# Mutating a minibinder against an Enterobacteriaceae cytochrome

A phenylalanine near the target's C-terminus stands out at this site, with several binder side chains gathered around its ring. The target is an Enterobacteriaceae protein annotated as a cytochrome, and the binder is an 88-residue helical miniprotein. All structures and binding effects here are computed, and nothing has been measured.

Target sequence: MTNETKPLTDFDQMMKDLSAENKPVEFGKYTFYVRPMTVAEYNIHTENDDKLSRDEETIFRCTMNKDGSQMFTNIEQVKLLNVQLRRVLIGNIAHLTLYIDPAVFEKK

Starting binder: SAREEIRRLFDEIAEVVRRNAEPEDAEEVVGFIDYVRERYENGKSSVEGLGLLADKLIHMAWFAMDDRRAYNEAKSLILRLAELIALQ

Predicted starting complex, target first:
């Protein structure tokens, strides 16, 4: 029996590289890290008519530790965040998710 | 004229957003509406580029709004805006 892990695929390496670029978000003396939603996560978010619930679920999925692991282990932790921190986190996740490189829409 | 209607639509969309989102969220979306308006009025984006920005605006509206009925109203106005821009 070997103890070696399976080598990373090109896709796995890409996902690792992208998670290393998670955006730092400052709140007081604390730093949080966020990533954009995937396409599948965006669809789940937009199909949920309950804004409080969809925002909590998105914060749960898209808030990372510095090392790229998921910060929250269950959604009840997200429900404990103060209103201002929740607004800051979801706002930053939304900005990352909807970002368009200005070069795409600039005229000559 | 189409240009007058486009200007009216920018204002109507902003009004719907302000009525149907918390103030901080609404002002973020309205700020982006103003950004798209400025690019349209000053010829800074192609028709295709303005279409992409209108699509982004539809998505931003849903992030801000609590009510699917209000979102559908905003979306309808944004789609009409994009249609009028594309006819230029």
């Amino acid at each position: 029996m070997t103890n070696e892990t399976k080598p990373l695929t090109d896709f796995d390496q890409m996902m690792k590289d992208l998670s290393a670029e998670n955006k730092p978000v400052e709140f007081g003396k604390y730093t949080f890290y966020v990533r954009p939603m995937t396409v599948a996560e965006y669809n789940i978010h937009t199909e949920n008519d309950d804004k409080l619930s969809r925002d909590e679920e998105t914060i749960f999925r898209c808030t990372m530790n510095k090392d790229g692991s998921q910060m929250f282990t269950n959604i009840e932790q997200v429900k404990l965040l103060n209103v201002q921190l929740r607004r800051v986190l979801i706002g930053n996740i939304a900005h990352l998710t909807l970002y368009i490189d200005p070069a795409v829409f600039e005229k000559k | 004229s189409a240009r007058e209607e486009i200007r009216r639509l920018f204002d109507e969309i902003a009004e719907v957003v302000r009525r149907n989102a918390e103030p901080e969220d609404a002002e973020e979306v309205v700020g982006f509406i103003d950004y798209v308006r400025e690019r349209y009025e000053n010829g800074k984006s192609s028709v295709e580029g303005l279409g992409l920005l209108a699509d982004k605006l539809i998505h931003m509206a849903w992030f801000a709004m609590d009510d699917r009925r209000a979102y559908n109203e905003a979306k309808s106005l944004i789609l009409r805006l994009a249609e009028l821009i594309a006819l230029q």

That phenylalanine is target F105, initially flanked by binder Y35, R39 and L53. Further along the interface, binder K56, H59 and F63 cover a largely hydrophobic patch around target Y42 and L98, while binder W62 and R68 face target T46 and D49.

Each mutant is compared with the reference, meaning the best design so far. Mutations are always in the binder, and target residues are labelled as such.

## W62R

Predicted affinity is much higher with W62R. On helix 3, the tryptophan lies against target T46, D49 and R54 and hydrogen-bonds to the target T46 backbone. Arginine keeps that bond, adds another to the target N48 backbone and forms a salt bridge with target D49. Pairing with the carboxylate probably outweighs the nearby positive charge of target R54. This mutant becomes the reference.

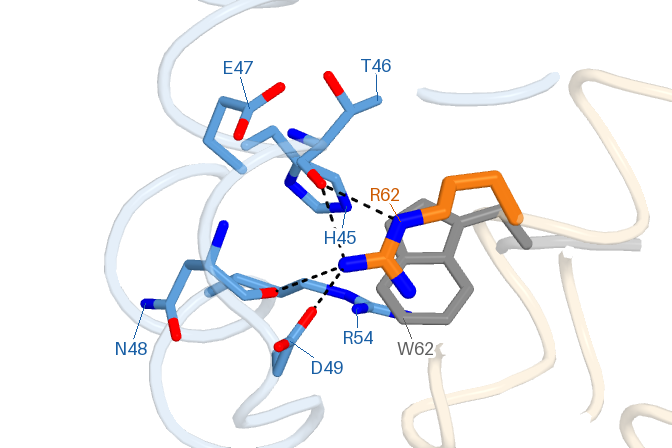
W62R beside target T46, N48, D49 and R54, with the old side chain gray, the new one orange and target residues blue. Throughout, dashed lines are the polar contacts of just the one model drawn; the text goes by what most predictions agree on, which may be fewer bonds.

## L53K

L53K comes out behind in the prediction. Like leucine, the lysine touches target F105, and it adds a salt bridge to target E106. However, binder R39 leaves the ring and binder S45 loses its hydrogen bond to the target F105 backbone. A charge here may disturb the packing more than the new pairing repays.

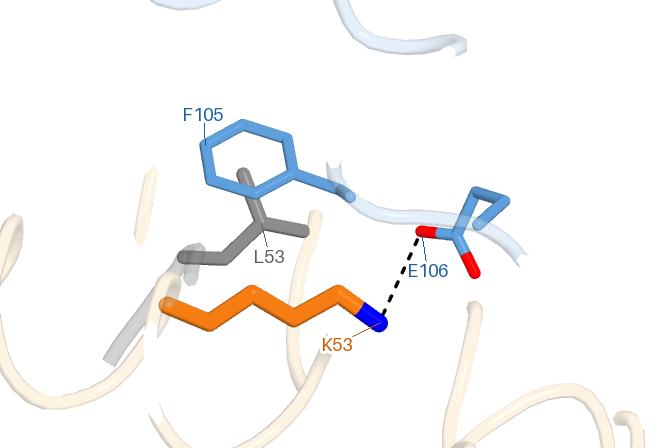
L53K with target F105 and E106.

## L53A + F63S + D66M

With L53A + F63S + D66M, predicted affinity is far lower, and no reliable binding mode emerges. L53 covers target F105 in the reference, F63 sits among target M37, Y42, H45, A94 and L98, and D66 is peripheral. Shrinking two hydrophobic anchors is a plausible cause, though the mutations cannot be separated.

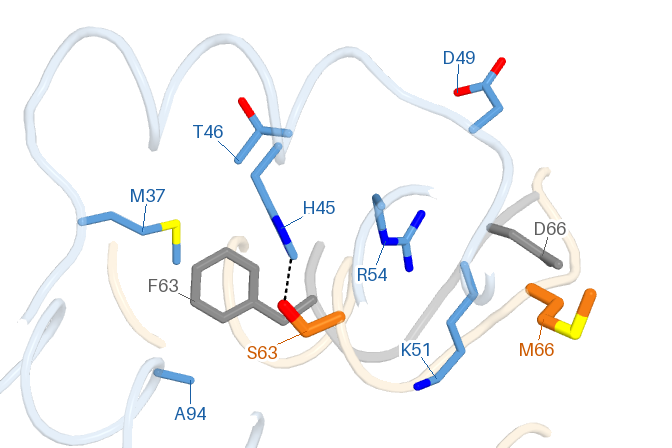
F63S and D66M near target M37, H45, D49, K51 and A94.

## R68A

R68A falls far behind in the prediction. The arginine, on helix 4, forms a salt bridge with target D49, whereas alanine makes no lasting contact. That carboxylate seems to favor a second positive partner alongside binder R62.

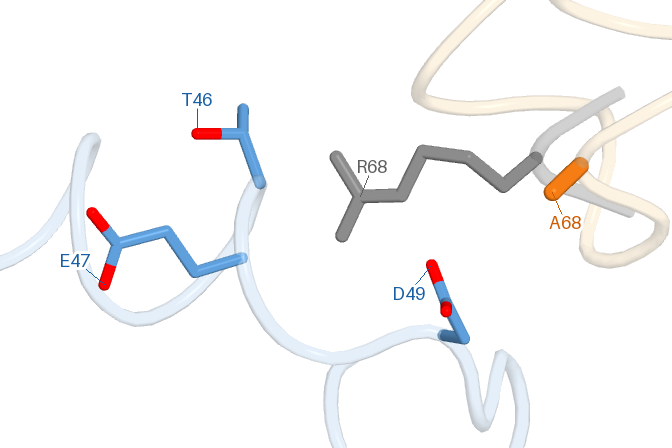
R68A with target T46, E47 and D49.

## M65L + D66H

Predicted affinity is much lower for M65L + D66H. Loop position 65 keeps its backbone hydrogen bond to target R54, and histidine settles against target K51, which aspartate only brushes. Binder F63 loses its backbone bond to target R54, and binder E24 its salt bridge to target R87. The loop may be shifting the fit, but either mutation could be responsible.

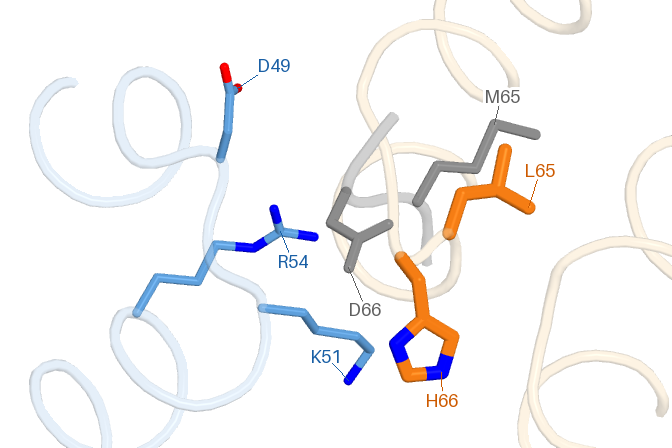
M65L and D66H with target D49, K51 and R54.

## R39L + M65K

R39L + M65K lands well behind in the prediction, without a dependable model of the complex. In the reference, R39 on helix 2 rests on target F105 and the M65 backbone binds target R54. Lysine could repel that arginine, or leucine could fit poorly by the ring, but neither idea is tested alone.

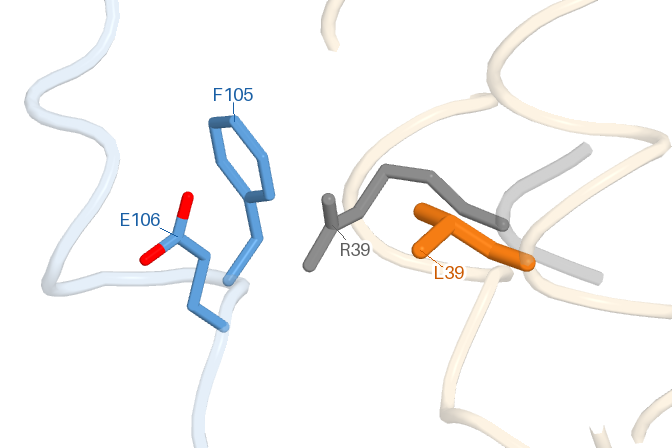
R39L near target F105 and E106, with the mutant laid onto the earlier design's pose.

## L52F + R68L

For L52F + R68L, predicted affinity is lower. Phenylalanine packs against target V104, which leucine hardly reaches, but L68 gives up the salt bridge to target D49. Given R68A, the missing charge is the likelier culprit.

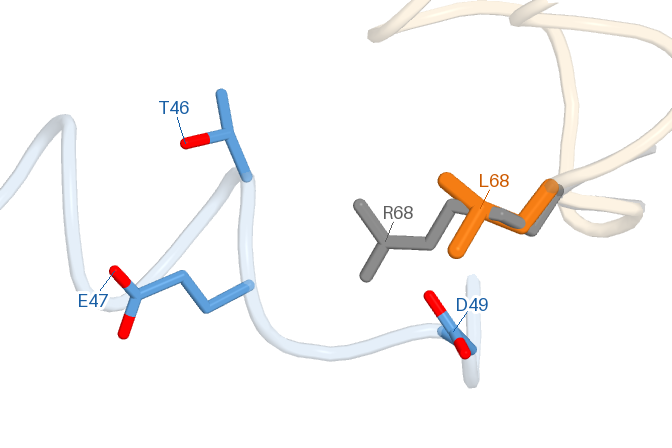
R68L with target T46, E47 and D49.

## L53E + R62N

L53E + R62N comes out far behind in the prediction, and its placement on the target is uncertain. Glutamate replaces a hydrophobic contact on target F105 with a charge near the acidic target E106. Asparagine is short and neutral, so it cannot replace the salt bridge to target D49. Both may contribute.

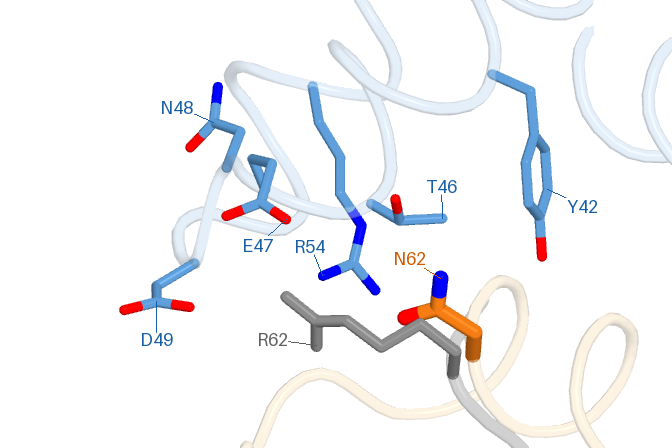
R62N near target T46, N48, D49 and R54.

## L53R + K56W

Predicted affinity is again far lower with L53R + K56W, which yields no trustworthy pose. Arginine puts a charge where leucine meets target F105. The rigid indole replaces a flexible lysine lying across target L98 and I100, and may not fit there.

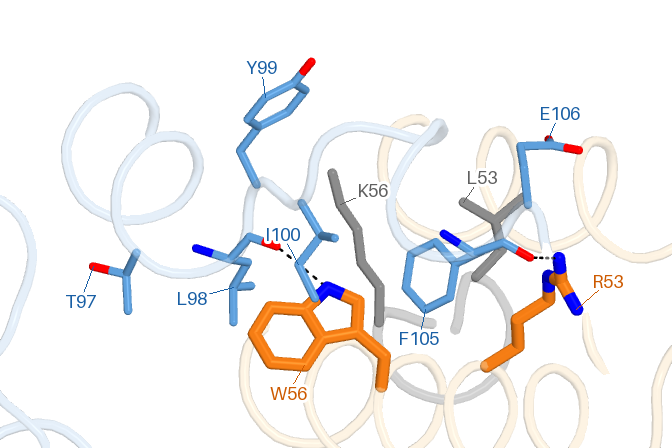
L53R and K56W near target L98, I100, F105 and E106.

## S46T + R62W

S46T + R62W trails by a wide margin in the prediction. Loop position 46 only grazes target F105 and K107 with either residue. Tryptophan restores its original packing but forfeits the target D49 salt bridge and the target N48 hydrogen bond. Since this reverses W62R, position 62 probably explains the drop.

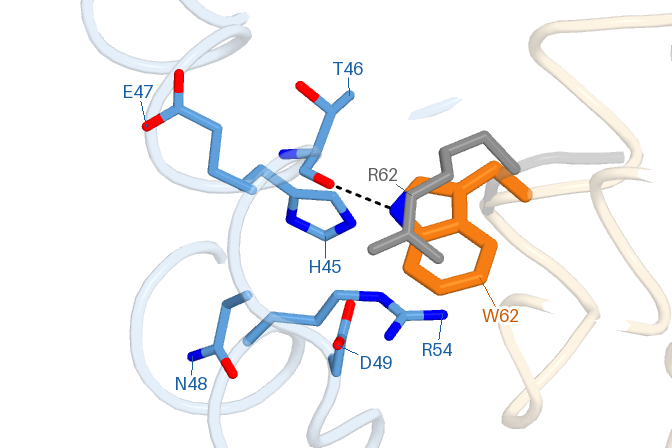
R62W with target T46, N48, D49 and R54.

## S45A + D66S

S45A + D66S comes out ahead in the prediction. Alanine trades serine's hydrogen bond to the target F105 backbone for packing on that residue. The neighboring binder S46 gains a backbone-to-backbone bond there, and binder R39 moves from the ring to a salt bridge with target E106. S66, like aspartate, makes little contact. The visible changes cluster around position 45, though neither mutation is isolated. Both join the reference.

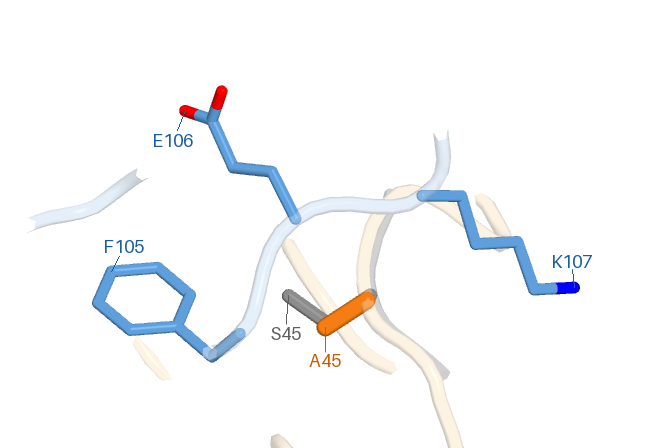
S45A with target F105, E106 and K107.

## K56L

K56L gives a much lower predicted affinity. Lysine spans target L98 and I100, while leucine reaches only the first. Binder Y35 also loses target F105, and binder R39 its salt bridge. Lysine's long, unbranched chain appears to suit this hydrophobic surface better than a shorter, branched one.

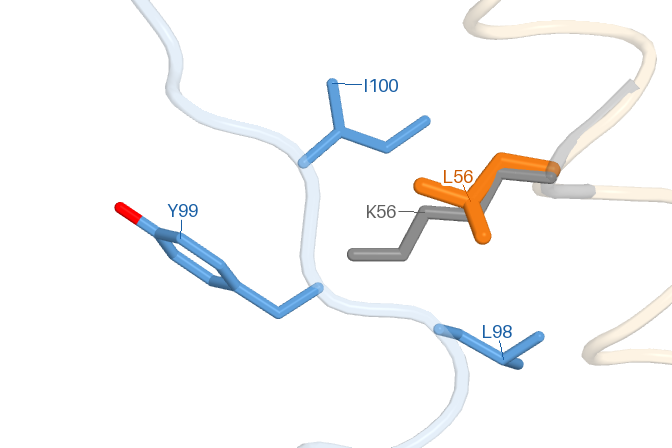
K56L with target L98, Y99 and I100.

## R7L + E38R + K44L

Predicted affinity is essentially unchanged by R7L + E38R + K44L. Positions 7 and 38 make no stable target contact before or after. Position 44 bonds to target K107 through backbone atoms, which leucine supplies equally well. The reference stays as it is.

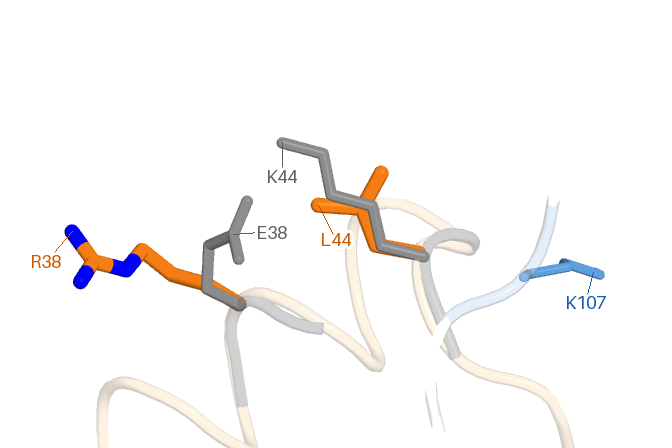
K44L and E38R, with target K107.

## S46R + L53F + R62K

S46R + L53F + R62K is far behind in the prediction. R46 keeps its backbone bond and adds packing along target F105, E106 and K107, and F53 still meets the ring. K62 retains the target D49 salt bridge but loses arginine's hydrogen bonds to the target T46 and N48 backbones. Charge alone may be insufficient at 62, although the other mutations could also hurt, and binder K56 slips off target L98.

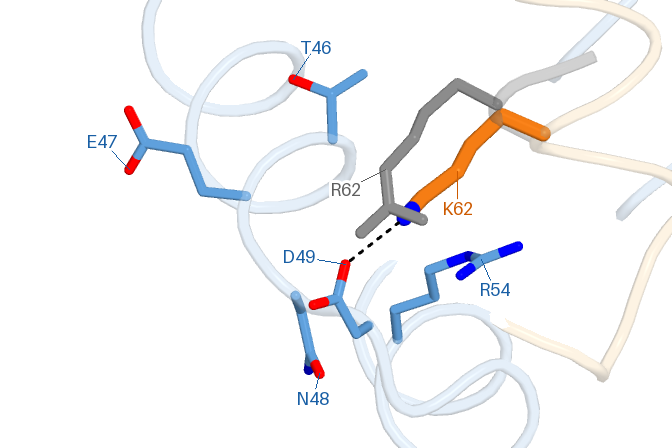
R62K with target T46, N48, D49 and R54.

## E22D + S46T + F63M

Predicted affinity is higher for E22D + S46T + F63M. Threonine keeps the backbone bond to target F105 and adds packing on target K107. Methionine holds target M37, Y42, H45 and A94 but drops phenylalanine's contacts with target T46 and L98. D22 loses the salt bridge to target R87, and binder R62 its bond to target N48. With mostly losses, the contacts do not readily explain the gain. All three mutations enter the reference.

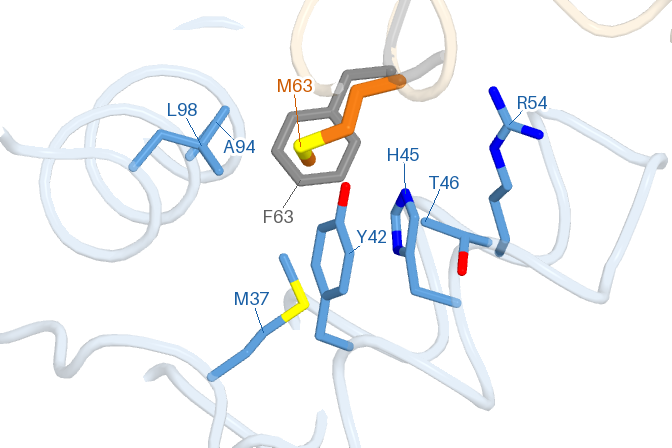
F63M among target M37, Y42, H45, A94 and L98.

## R62V + M63Q

R62V + M63Q ends up far behind in the prediction, with no convincing bound arrangement. Valine can supply neither arginine's salt bridge nor its side-chain hydrogen bond, and glutamine brings a polar amide to methionine's largely hydrophobic pocket. Either change could be costly.

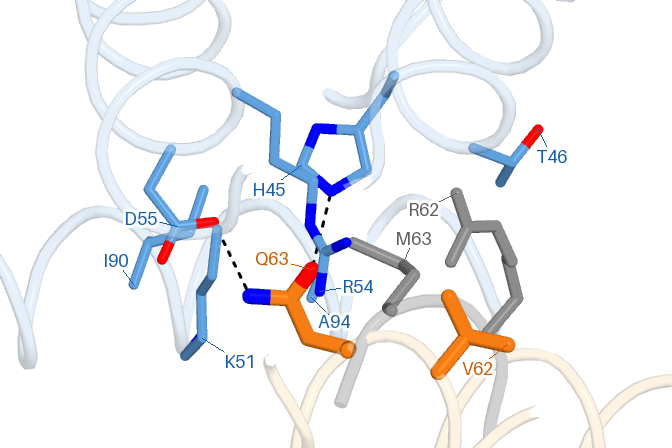
R62V and M63Q near target H45, T46, R54 and A94.

## The resulting design

The best design carries E22D + S45A + S46T + W62R + F63M + D66S. Its predicted affinity is much higher than the starting binder's, and its interface is modelled with confidence.

Final binder: SAREEIRRLFDEIAEVVRRNADPEDAEEVVGFIDYVRERYENGKATVEGLGLLADKLIHMARMAMSDRRAYNEAKSLILRLAELIALQ

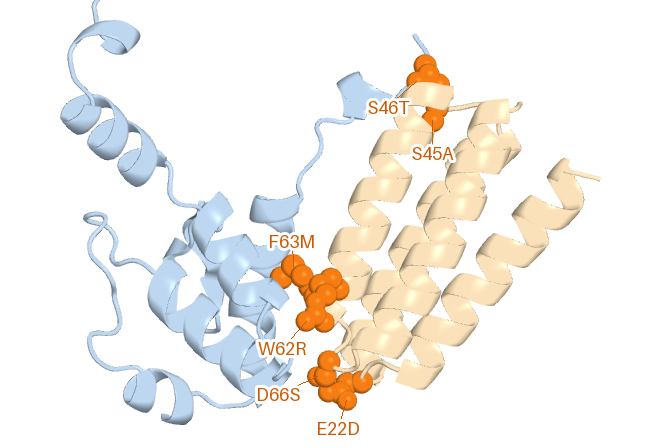
The final complex, with the target pale blue, the binder pale orange and side chains that differ from the start as orange spheres.

## What this target wants

The predictions favor arginines at binder positions 62 and 68, both paired with target D49, with R62 also bonding to the target T46 backbone. Around target Y42 and L98, they favor lysine's reach at 56 and a sizeable hydrophobic residue at 63, either methionine or phenylalanine. Binder H59 also bonds to target Y42, but is untested.

At target F105, the favored arrangement is packing from binder Y35, A45 and L53, with R39 paired to target E106 and backbone bonds from binder positions 44 and 46. The backbones of binder positions 62, 63 and 65 hold target R54, and a small serine at 66 fits the best design.

The predictions argue against removing either arginine, putting a charge at 53 or substituting leucine at 56. Polar residues at 63 and larger ones at 66 also fare poorly, though only in combined mutants. Extra contacts are no guarantee, since several mutants gain them and still have lower predicted affinity.